Biochemist: The target is coenzyme PQQ synthesis D from Desulfovibrionaceae: MKLFKKKTKIAAPADRHAALAFVPVIPEGIRQSHETGGCVRLHYAAAPGRLAALVRGAAPVPRTLELDELGTAVWMLIDGRRPVSGIAQALAQRYKLHQSEAELSVSAFLRQLGRRGLIVLREP

The starting nanobody, numbered sequentially along its chain, is: QVQLQESGGGLVQAGGSLRLSCAASGSISGIWIYTWYRQAPGKQREWVATMIDGIGKEYASSVEGRFTLSRDNAKNTVYLQMNSLKPEDTAVYYCNLRIGGRDYWGQGTQVTVSS

Here is the predicted structure of the unmutated complex.
């Protein structure tokens, strides 16, 4: 079973406002576990070349991303149905943030997950 | 403008521990991504661990369970706690800070693990 899906037709949106309407989706086969205290660990295989784009490893490298409390909260809001803006709204309400502040934080977080193949963005 | 200073390297017996520090001076808004790399003589630089401010931490499989990242916000310093050290961990350790597409590097600190 594959641990992640390649990015396909749904590339990064043209601008940040367009990105807010996209719907993050967790690919099939992403493995996760919970730490004591409820934070999530995500297990994935990194494509070679994140830092060494000029130097290539032959095989994907296993990695674990340990989310902190905020990262875990965002991860748990990814249901494959709500757009980025809706995730930001829920986060803003929960942590008493301004909507624009939440949108920036969620967008940055989702970009980091997308780079690792842990999510893909789907057009609404 | 940011400057980084690594410290905490040294000589330790196998099974021992060291704590590396990466102190950043300056203030720039944005997401701060701290990455530790290491390079042993004659080898390519190797990624060790990354702390993404406000998101989480990730570790190379070779150090997972033995190395732990932490942060002291009051001192603007990131730590790499290295436990159960092995001779294979011997290297110069470098701290990198990435903010807004810019990279800042320290000069490195030597870690030597004797058997």
């Amino acid at each position: 079973m594959k641990l992640f899906k390649k990015k396909t037709k749904i590339a990064a949106p043209a601008d940040r406002h367009a990105a807010l309407a996209f719907v993050p989706v967790i690919p099939e086969g992403i493995r996760q576990s919970h730490e004591t205290g409820g934070c999530v660990r995500l297990h994935y295989a990194a494509a070679p070349g994140r830092l060494a784009a000029l130097v290539r490893g032959a095989a994907p490298v296993p990695r674990t991303l340990e989310l902190d409390e905020l990262g875990t909260a965002v991860w748990m809001l990814i249901d494959g149905r709500r757009p980025v803006s809706g995730i930001a709204q829920a986060l803003a309400q929960r942590y008493k943030l301004h909507q624009s502040e939440a949108e920036l934080s969620v967008s940055a977080f989702l970009r980091q997950l997308g780079r690792r193949g842990l999510i893909v963005l789907r057009e609404p | 403008q940011v400057q980084l200073q690594e410290s905490g390297g040294g000589l330790v017996q196998a099974g021992g521990s060291l704590r590396l520090s990466c102190a950043a001076s300056g203030s720039i808004s944005g997401i701060w991504i701290y990455t530790w790399y290491r390079q042993a003589p004659g080898k390519q630089r190797e990624w060790v661990a990354t702390m993404i401010d406000g998101i989480g931490k990730e570790y190379a499989s070779s150090v997972e369970g033995r190395f732990t990242l932490s942060r002291d916000n009051a001192k603007n310093t990131v730590y790499l706690q290295m436990n159960s050290l092995k001779p294979e961990d011997t290297a110069v350790y470098y701290c990198n800070l990435r903010i807004g597409g810019r990279d800042y590097w320290g000069q490195g600190t030597q870690v030597t693990v004797s058997s």

Structural biologist: All structures and changes in binding here are predicted, not measured.

Biochemist: True or false: relative to the starting design, R98E in CDR3 would favor binding.

Structural biologist: True, by prediction. The binder's R98 has no steady partner, whereas E98 forms a salt bridge with target R115 as the pose shifts. Placing an acid opposite that arginine probably explains the gain. This variant becomes the parent.

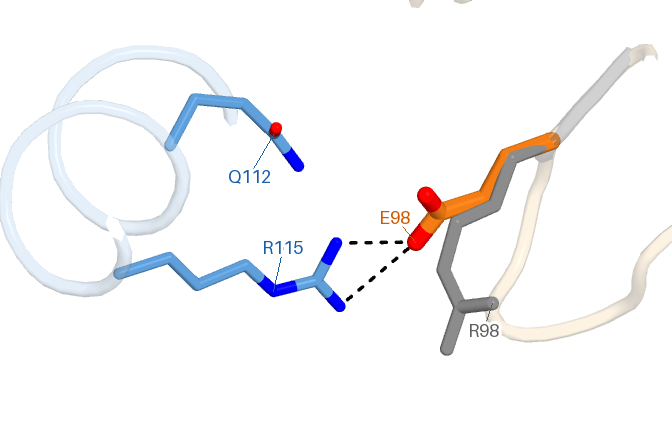
R98E near target Q112 and R115, with the old binder overlaid on the new pose (old side chain gray, new orange, target blue). Dashes in these pictures mark polar contacts in a single prediction; a bond that most other predictions lack is treated as absent in the text.

Biochemist: Imagine the parent with I55F/K57R in CDR2. How would its affinity compare?

Structural biologist: Predicted affinity is much higher. Binder I55 rests against target F109; in a shifted pose, F55 also reaches L70, G71 and S105. Binder R57 adds a salt bridge to target D68, and both positions keep their backbone pairing with the target. Binder I31 and I52 now meet target F109 too. Fuller nonpolar burial and the charge pair could each contribute. Both replacements carry forward.

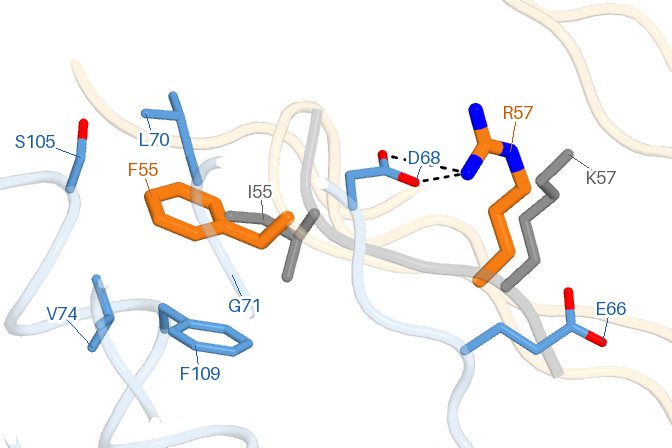
I55F/K57R with target E66, D68, L70, G71, S105 and F109.

Biochemist: Should I expect G56S/E58D, also in CDR2, to boost binding?

Structural biologist: No, expect little change. Binder S56 lies against target L65 and L67, which glycine only grazes. Binder D58 keeps glutamate's hydrogen bond to target Y44, contact with L65 and salt bridge to R116, so a shorter acid apparently suffices. The parent stays.

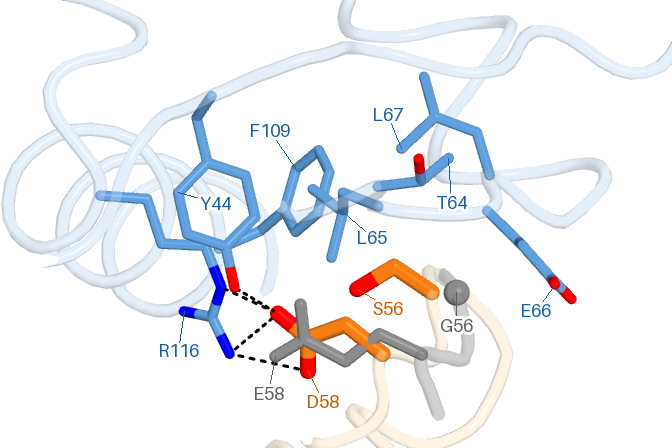
G56S/E58D with target Y44, L65, L67 and R116.

Biochemist: True or false: I31N/F55I/E58Q, spanning CDR1 and CDR2, would favor binding.

Structural biologist: False; it is predicted to disfavor binding strongly. The pose shifts, and binder N31 loses isoleucine's contact with target F109. Binder I55 lies against target L65, F109 and Q112, giving up the ring's contacts with L70, G71 and S105. Binder Q58 hydrogen-bonds to target R116 but cannot form a salt bridge. Lost burial and lost charge are both plausible causes.

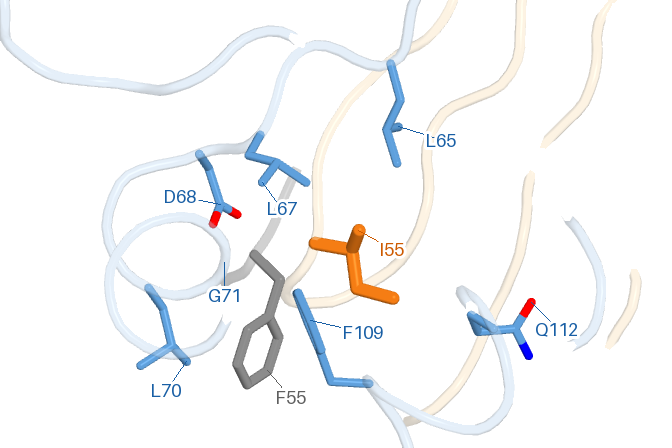
F55I with target L65, L70, G71, F109 and Q112.

Biochemist: How would affinity compare with I52N/G54D in CDR2?

Structural biologist: It is modelled as much lower. Binder I52 covers target F109 and Q112; in a shifted pose, N52 hydrogen-bonds to R116 instead. Binder D54 bonds to the backbone of target L3, and binder I31 leaves F109. The new polar bonds may be poor compensation for uncovering that aromatic ring.

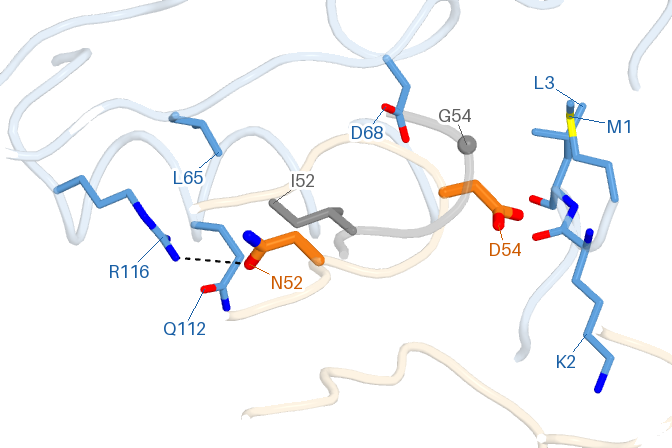
I52N/G54D with target L3, Q112 and R116.

Biochemist: Should I expect a boost from I99R in CDR3?

Structural biologist: No, expect no real change. Neither residue makes steady contact with the target, so the new charge seems to have nothing to engage.

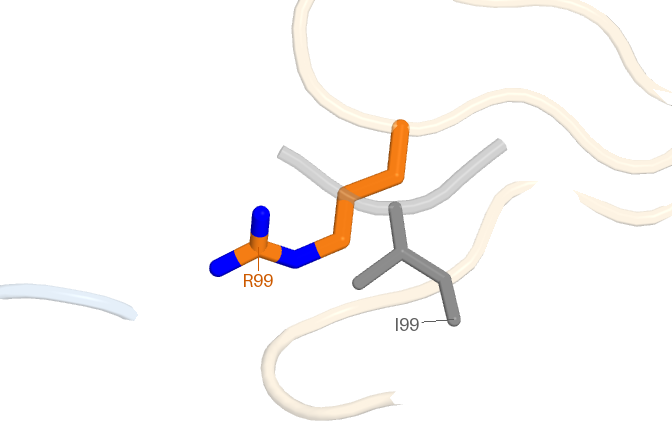
I99R, with no target residue close enough to draw.

Biochemist: True or false: I31V in CDR1 would favor binding.

Structural biologist: False; predicted binding is essentially unaffected. Binder I31 touches target A108 and F109, while the smaller valine touches S105 and A108. It seems to trade one modest contact along that helix for another.

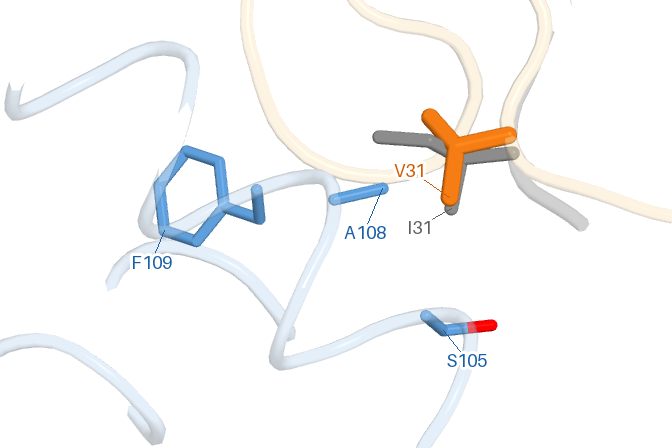
I31V with target S105, A108 and F109.

Biochemist: Imagine a variant differing from the parent only by I31N. How would it compare?

Structural biologist: Predicted affinity is comparable. Binder N31 gives up target F109, but stays against A108 and hydrogen-bonds to S105. This position tolerates a polar group, which suggests the earlier I31N/F55I/E58Q loss owes more to the other replacements, or to the combination.

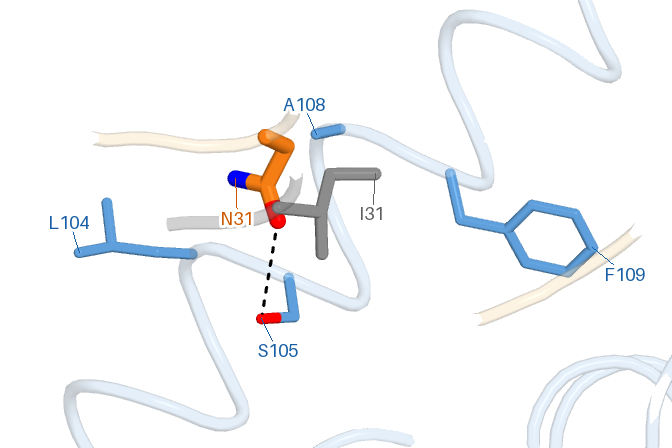
I31N with target S105, A108 and F109.

Biochemist: Should I expect I52L/E58K/E98N to boost binding?

Structural biologist: No, expect a steep decline. No reliable binding arrangement emerges, so I can only reason from the parent. Its E58 and E98 pair with target R116 and R115; this variant reverses one charge and removes the other. Leucine also reshapes the side chain facing target F109, and I cannot separate these effects.

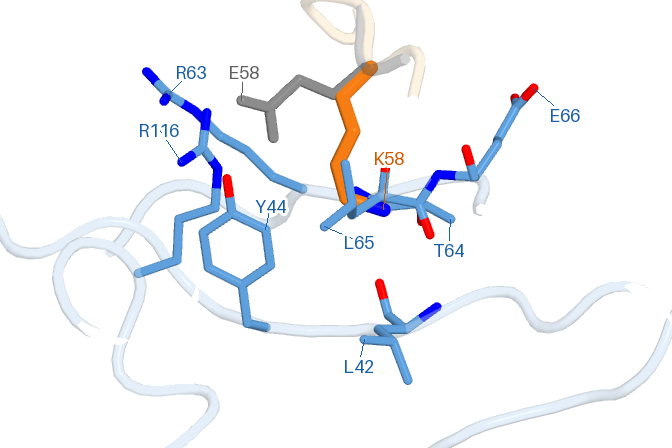
E58K overlaid on the parent's pose, with target Y44, L65 and R116.

Biochemist: True or false: T50W/R57N/E98W, in CDR2 and CDR3, would favor binding.

Structural biologist: False; the prediction is far worse, and the binder's placement is uncertain. The parent's R57 and E98 form salt bridges to target D68 and R115, which neither asparagine nor tryptophan can do. Binder T50 only brushes target R116, but tryptophan might crowd that spot.

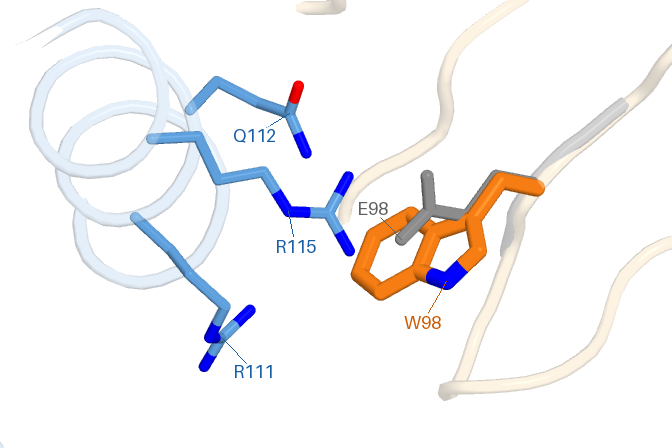
E98W overlaid on the parent's pose, with target R111, Q112 and R115.

Biochemist: How would affinity compare with I33L in CDR1?

Structural biologist: Roughly unchanged, in the model. Both side chains lean on target Q112, and their similar size and nonpolar character probably make them interchangeable.

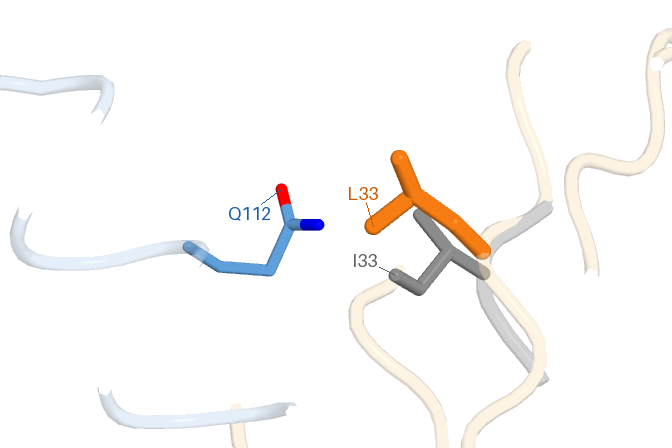
I33L beside target Q112.

Biochemist: Should I expect a boost from G56R in CDR2?

Structural biologist: No, expect a large decline, with no dependable pose. Binder G56 skims target L65 through D68, between the binder residues that pair with the target's backbone. Serine is accommodated there in G56S/E58D, so I suspect arginine is too large.

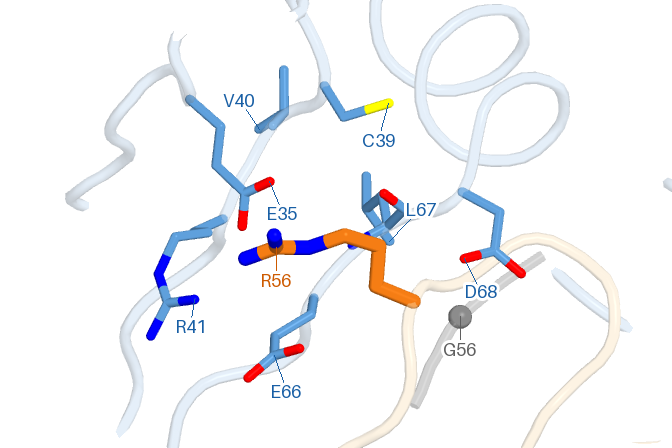
G56R overlaid on the parent's pose, with target R41, E66, L67 and D68.

Biochemist: True or false: I33T/G56N would favor binding.

Structural biologist: False; predicted binding is much weaker. Binder T33 loses isoleucine's contact with target Q112, while N56 presses against L65, L67 and F109. The pose shifts, and despite some new contacts, binder I31 and I52 leave target F109 and the bridge from binder E98 to target R115 breaks. Added bulk at 56 may displace the binder, though T33 could share responsibility.

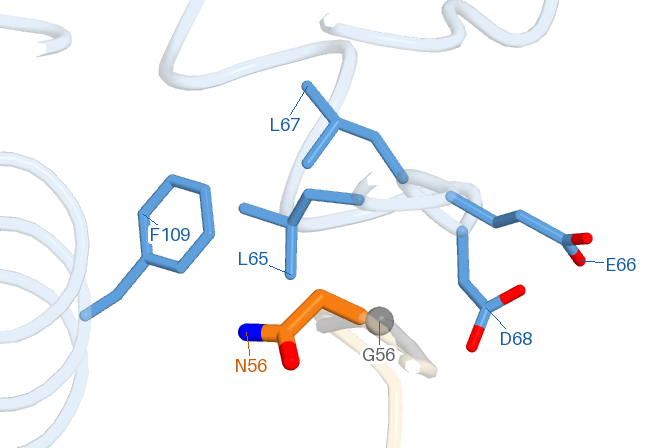
G56N with target L65, L67 and F109.

Biochemist: Imagine the parent with F55N/Y59L in CDR2. How would it compare?

Structural biologist: Predicted affinity is far lower, and the complex cannot be placed reliably. Binder F55 sits among target L70, G71, S105 and F109, a space that small, polar asparagine would probably fill poorly. Binder Y59 only grazes target T64 and E66, so I suspect F55N more, but it is not isolated.

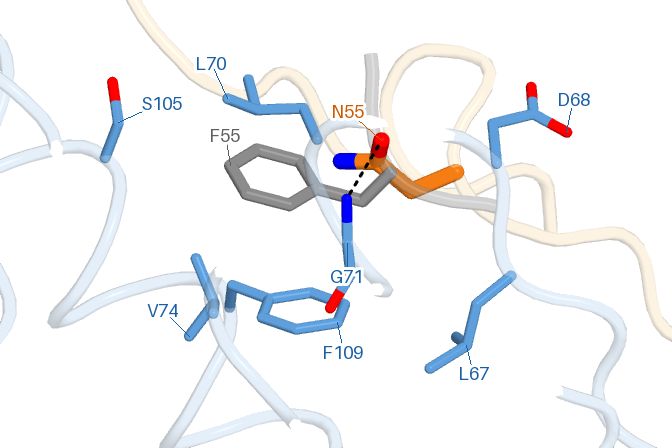
F55N with target L70, G71, S105 and F109.

Biochemist: Should I expect S29T in CDR1 to boost binding?

Structural biologist: No, expect about the same. Binder S29 just brushes target L104, and threonine has no steady contact, so little seems at stake on this edge.

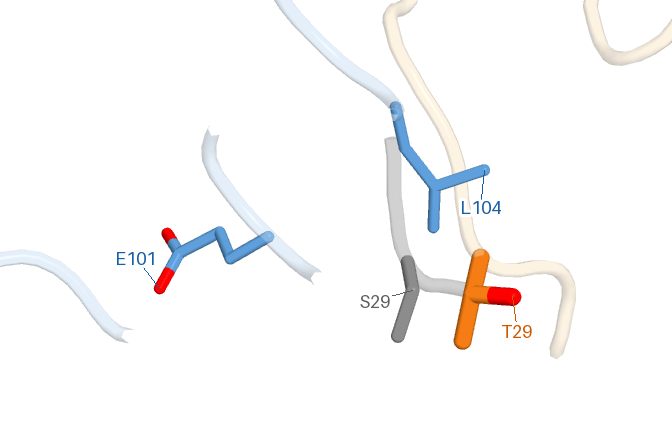
S29T with target E101 and L104.

Biochemist: True or false: I31G/D53E/G54D, in CDR1 and CDR2, would favor binding.

Structural biologist: True, the prediction improves. Binder G31 gives up isoleucine's close contact with target A108 and F109, while E53 hydrogen-bonds to S105, which D53 does not. Binder D54, like glycine, hardly engages the target. As the pose shifts, the backbone of binder G30 bonds to target E101, and binder F55 reaches target V74 and L91. Deeper seating of the ring may explain the gain, though no single replacement can be credited. This is the new parent.

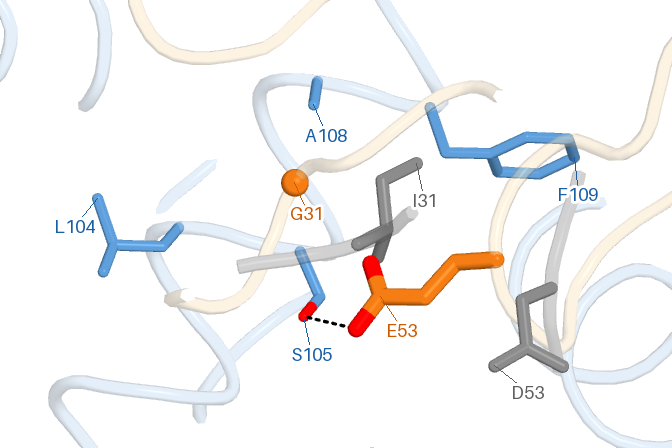
I31G/D53E with target L104, S105, A108 and F109.

Biochemist: How would G31F/I52W/D54R compare with that parent?

Structural biologist: Its computed affinity is much lower. Binder F31 contacts target S105, A108 and F109, W52 moves from F109 and Q112 to L65 and R116, and R54 pairs with the backbone of L70. But the shifted pose breaks the bonds from binder G30, E53 and E98 to target E101, S105 and R115. The combined bulk probably prevents the earlier fit.

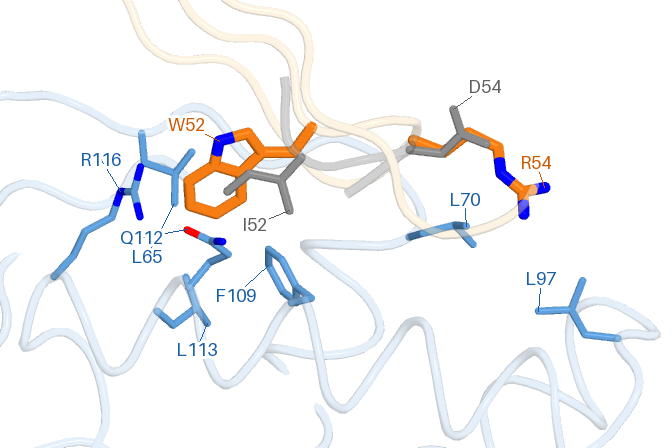
I52W/D54R with target L65, L70, F109, Q112 and R116.

Biochemist: Should I expect a boost from I33L in this parent?

Structural biologist: No, expect little change again. Binder L33 keeps the contact with target Q112. Some contacts elsewhere drop out, including binder G30 with target E101 and binder F55 with target L91, so these may be individually dispensable.

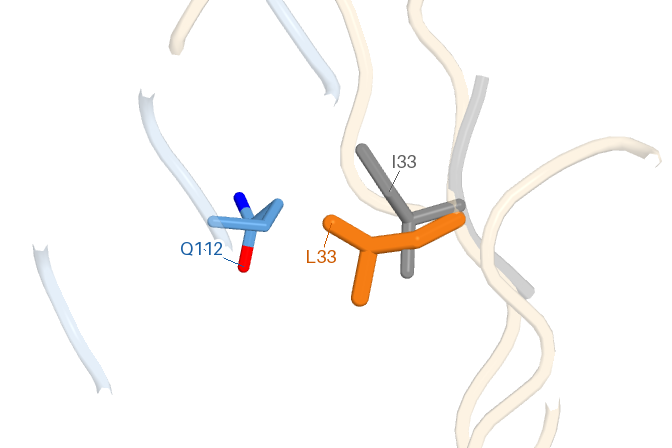
I33L next to target Q112.

Biochemist: True or false: E53D/F55I would favor binding.

Structural biologist: False; it is predicted to weaken binding. Binder D53 keeps the hydrogen bond to target S105 in a shifted pose. Binder I55 retains its backbone pairing with target D68 but loses the ring's contacts with L70, V74 and L91. That shallower fit is the likelier cause, although both residues change together.

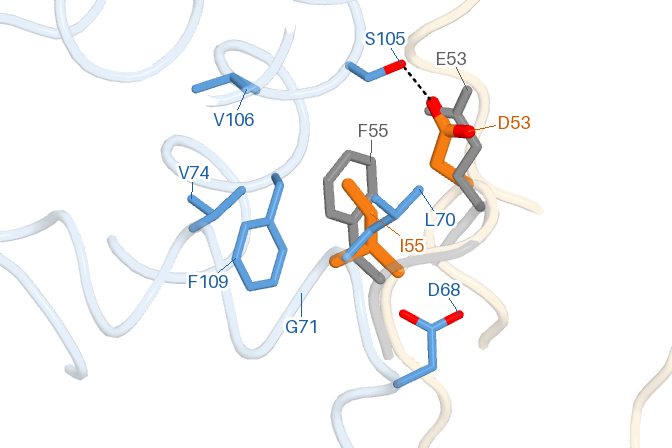
E53D/F55I with target D68, L70, V74, S105 and F109.

Biochemist: Which design comes out best overall?

Structural biologist: The one carrying I31G/D53E/G54D/I55F/K57R/R98E, with a confidently modelled interface and far better predicted binding than the start: QVQLQESGGGLVQAGGSLRLSCAASGSISGGWIYTWYRQAPGKQREWVATMIEDFGREYASSVEGRFTLSRDNAKNTVYLQMNSLKPEDTAVYYCNLEIGGRDYWGQGTQVTVSS

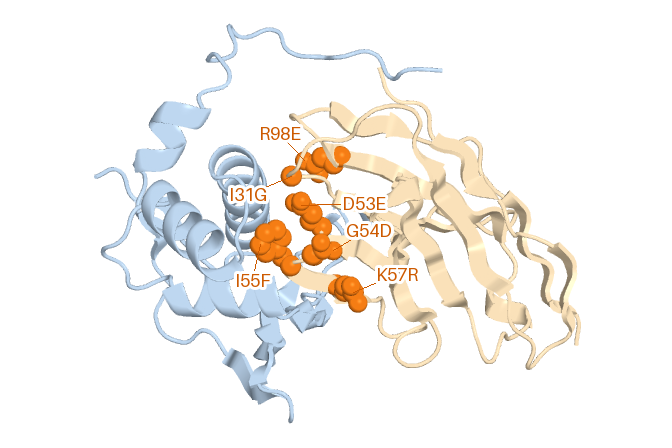
The final complex, with the target pale blue, the binder pale orange and side chains that differ from the start as orange spheres.

Biochemist: What does this target want from a binder?

Structural biologist: The predictions favor a CDR2 whose backbone pairs with target D68 and E66 through binder positions 55 and 57. They favor phenylalanine at 55, seated among target L70, V74, L91 and F109, with medium nonpolar side chains at 52 and 33 against target F109 and Q112. Around that core they favor matched charges: arginine at 57 for target D68, an acid at 58 for R116 and Y44, and glutamate at 98 for R115. An acid at 53 can bond to target S105, while binder positions 29, 31 and 99 tolerate some variation.

They disfavor a large side chain at 56. From combined replacements, and so less certainly, they also disfavor shrinking F55, making 52 polar, removing the paired charges, or adding bulk at 31, 52 and 54 together.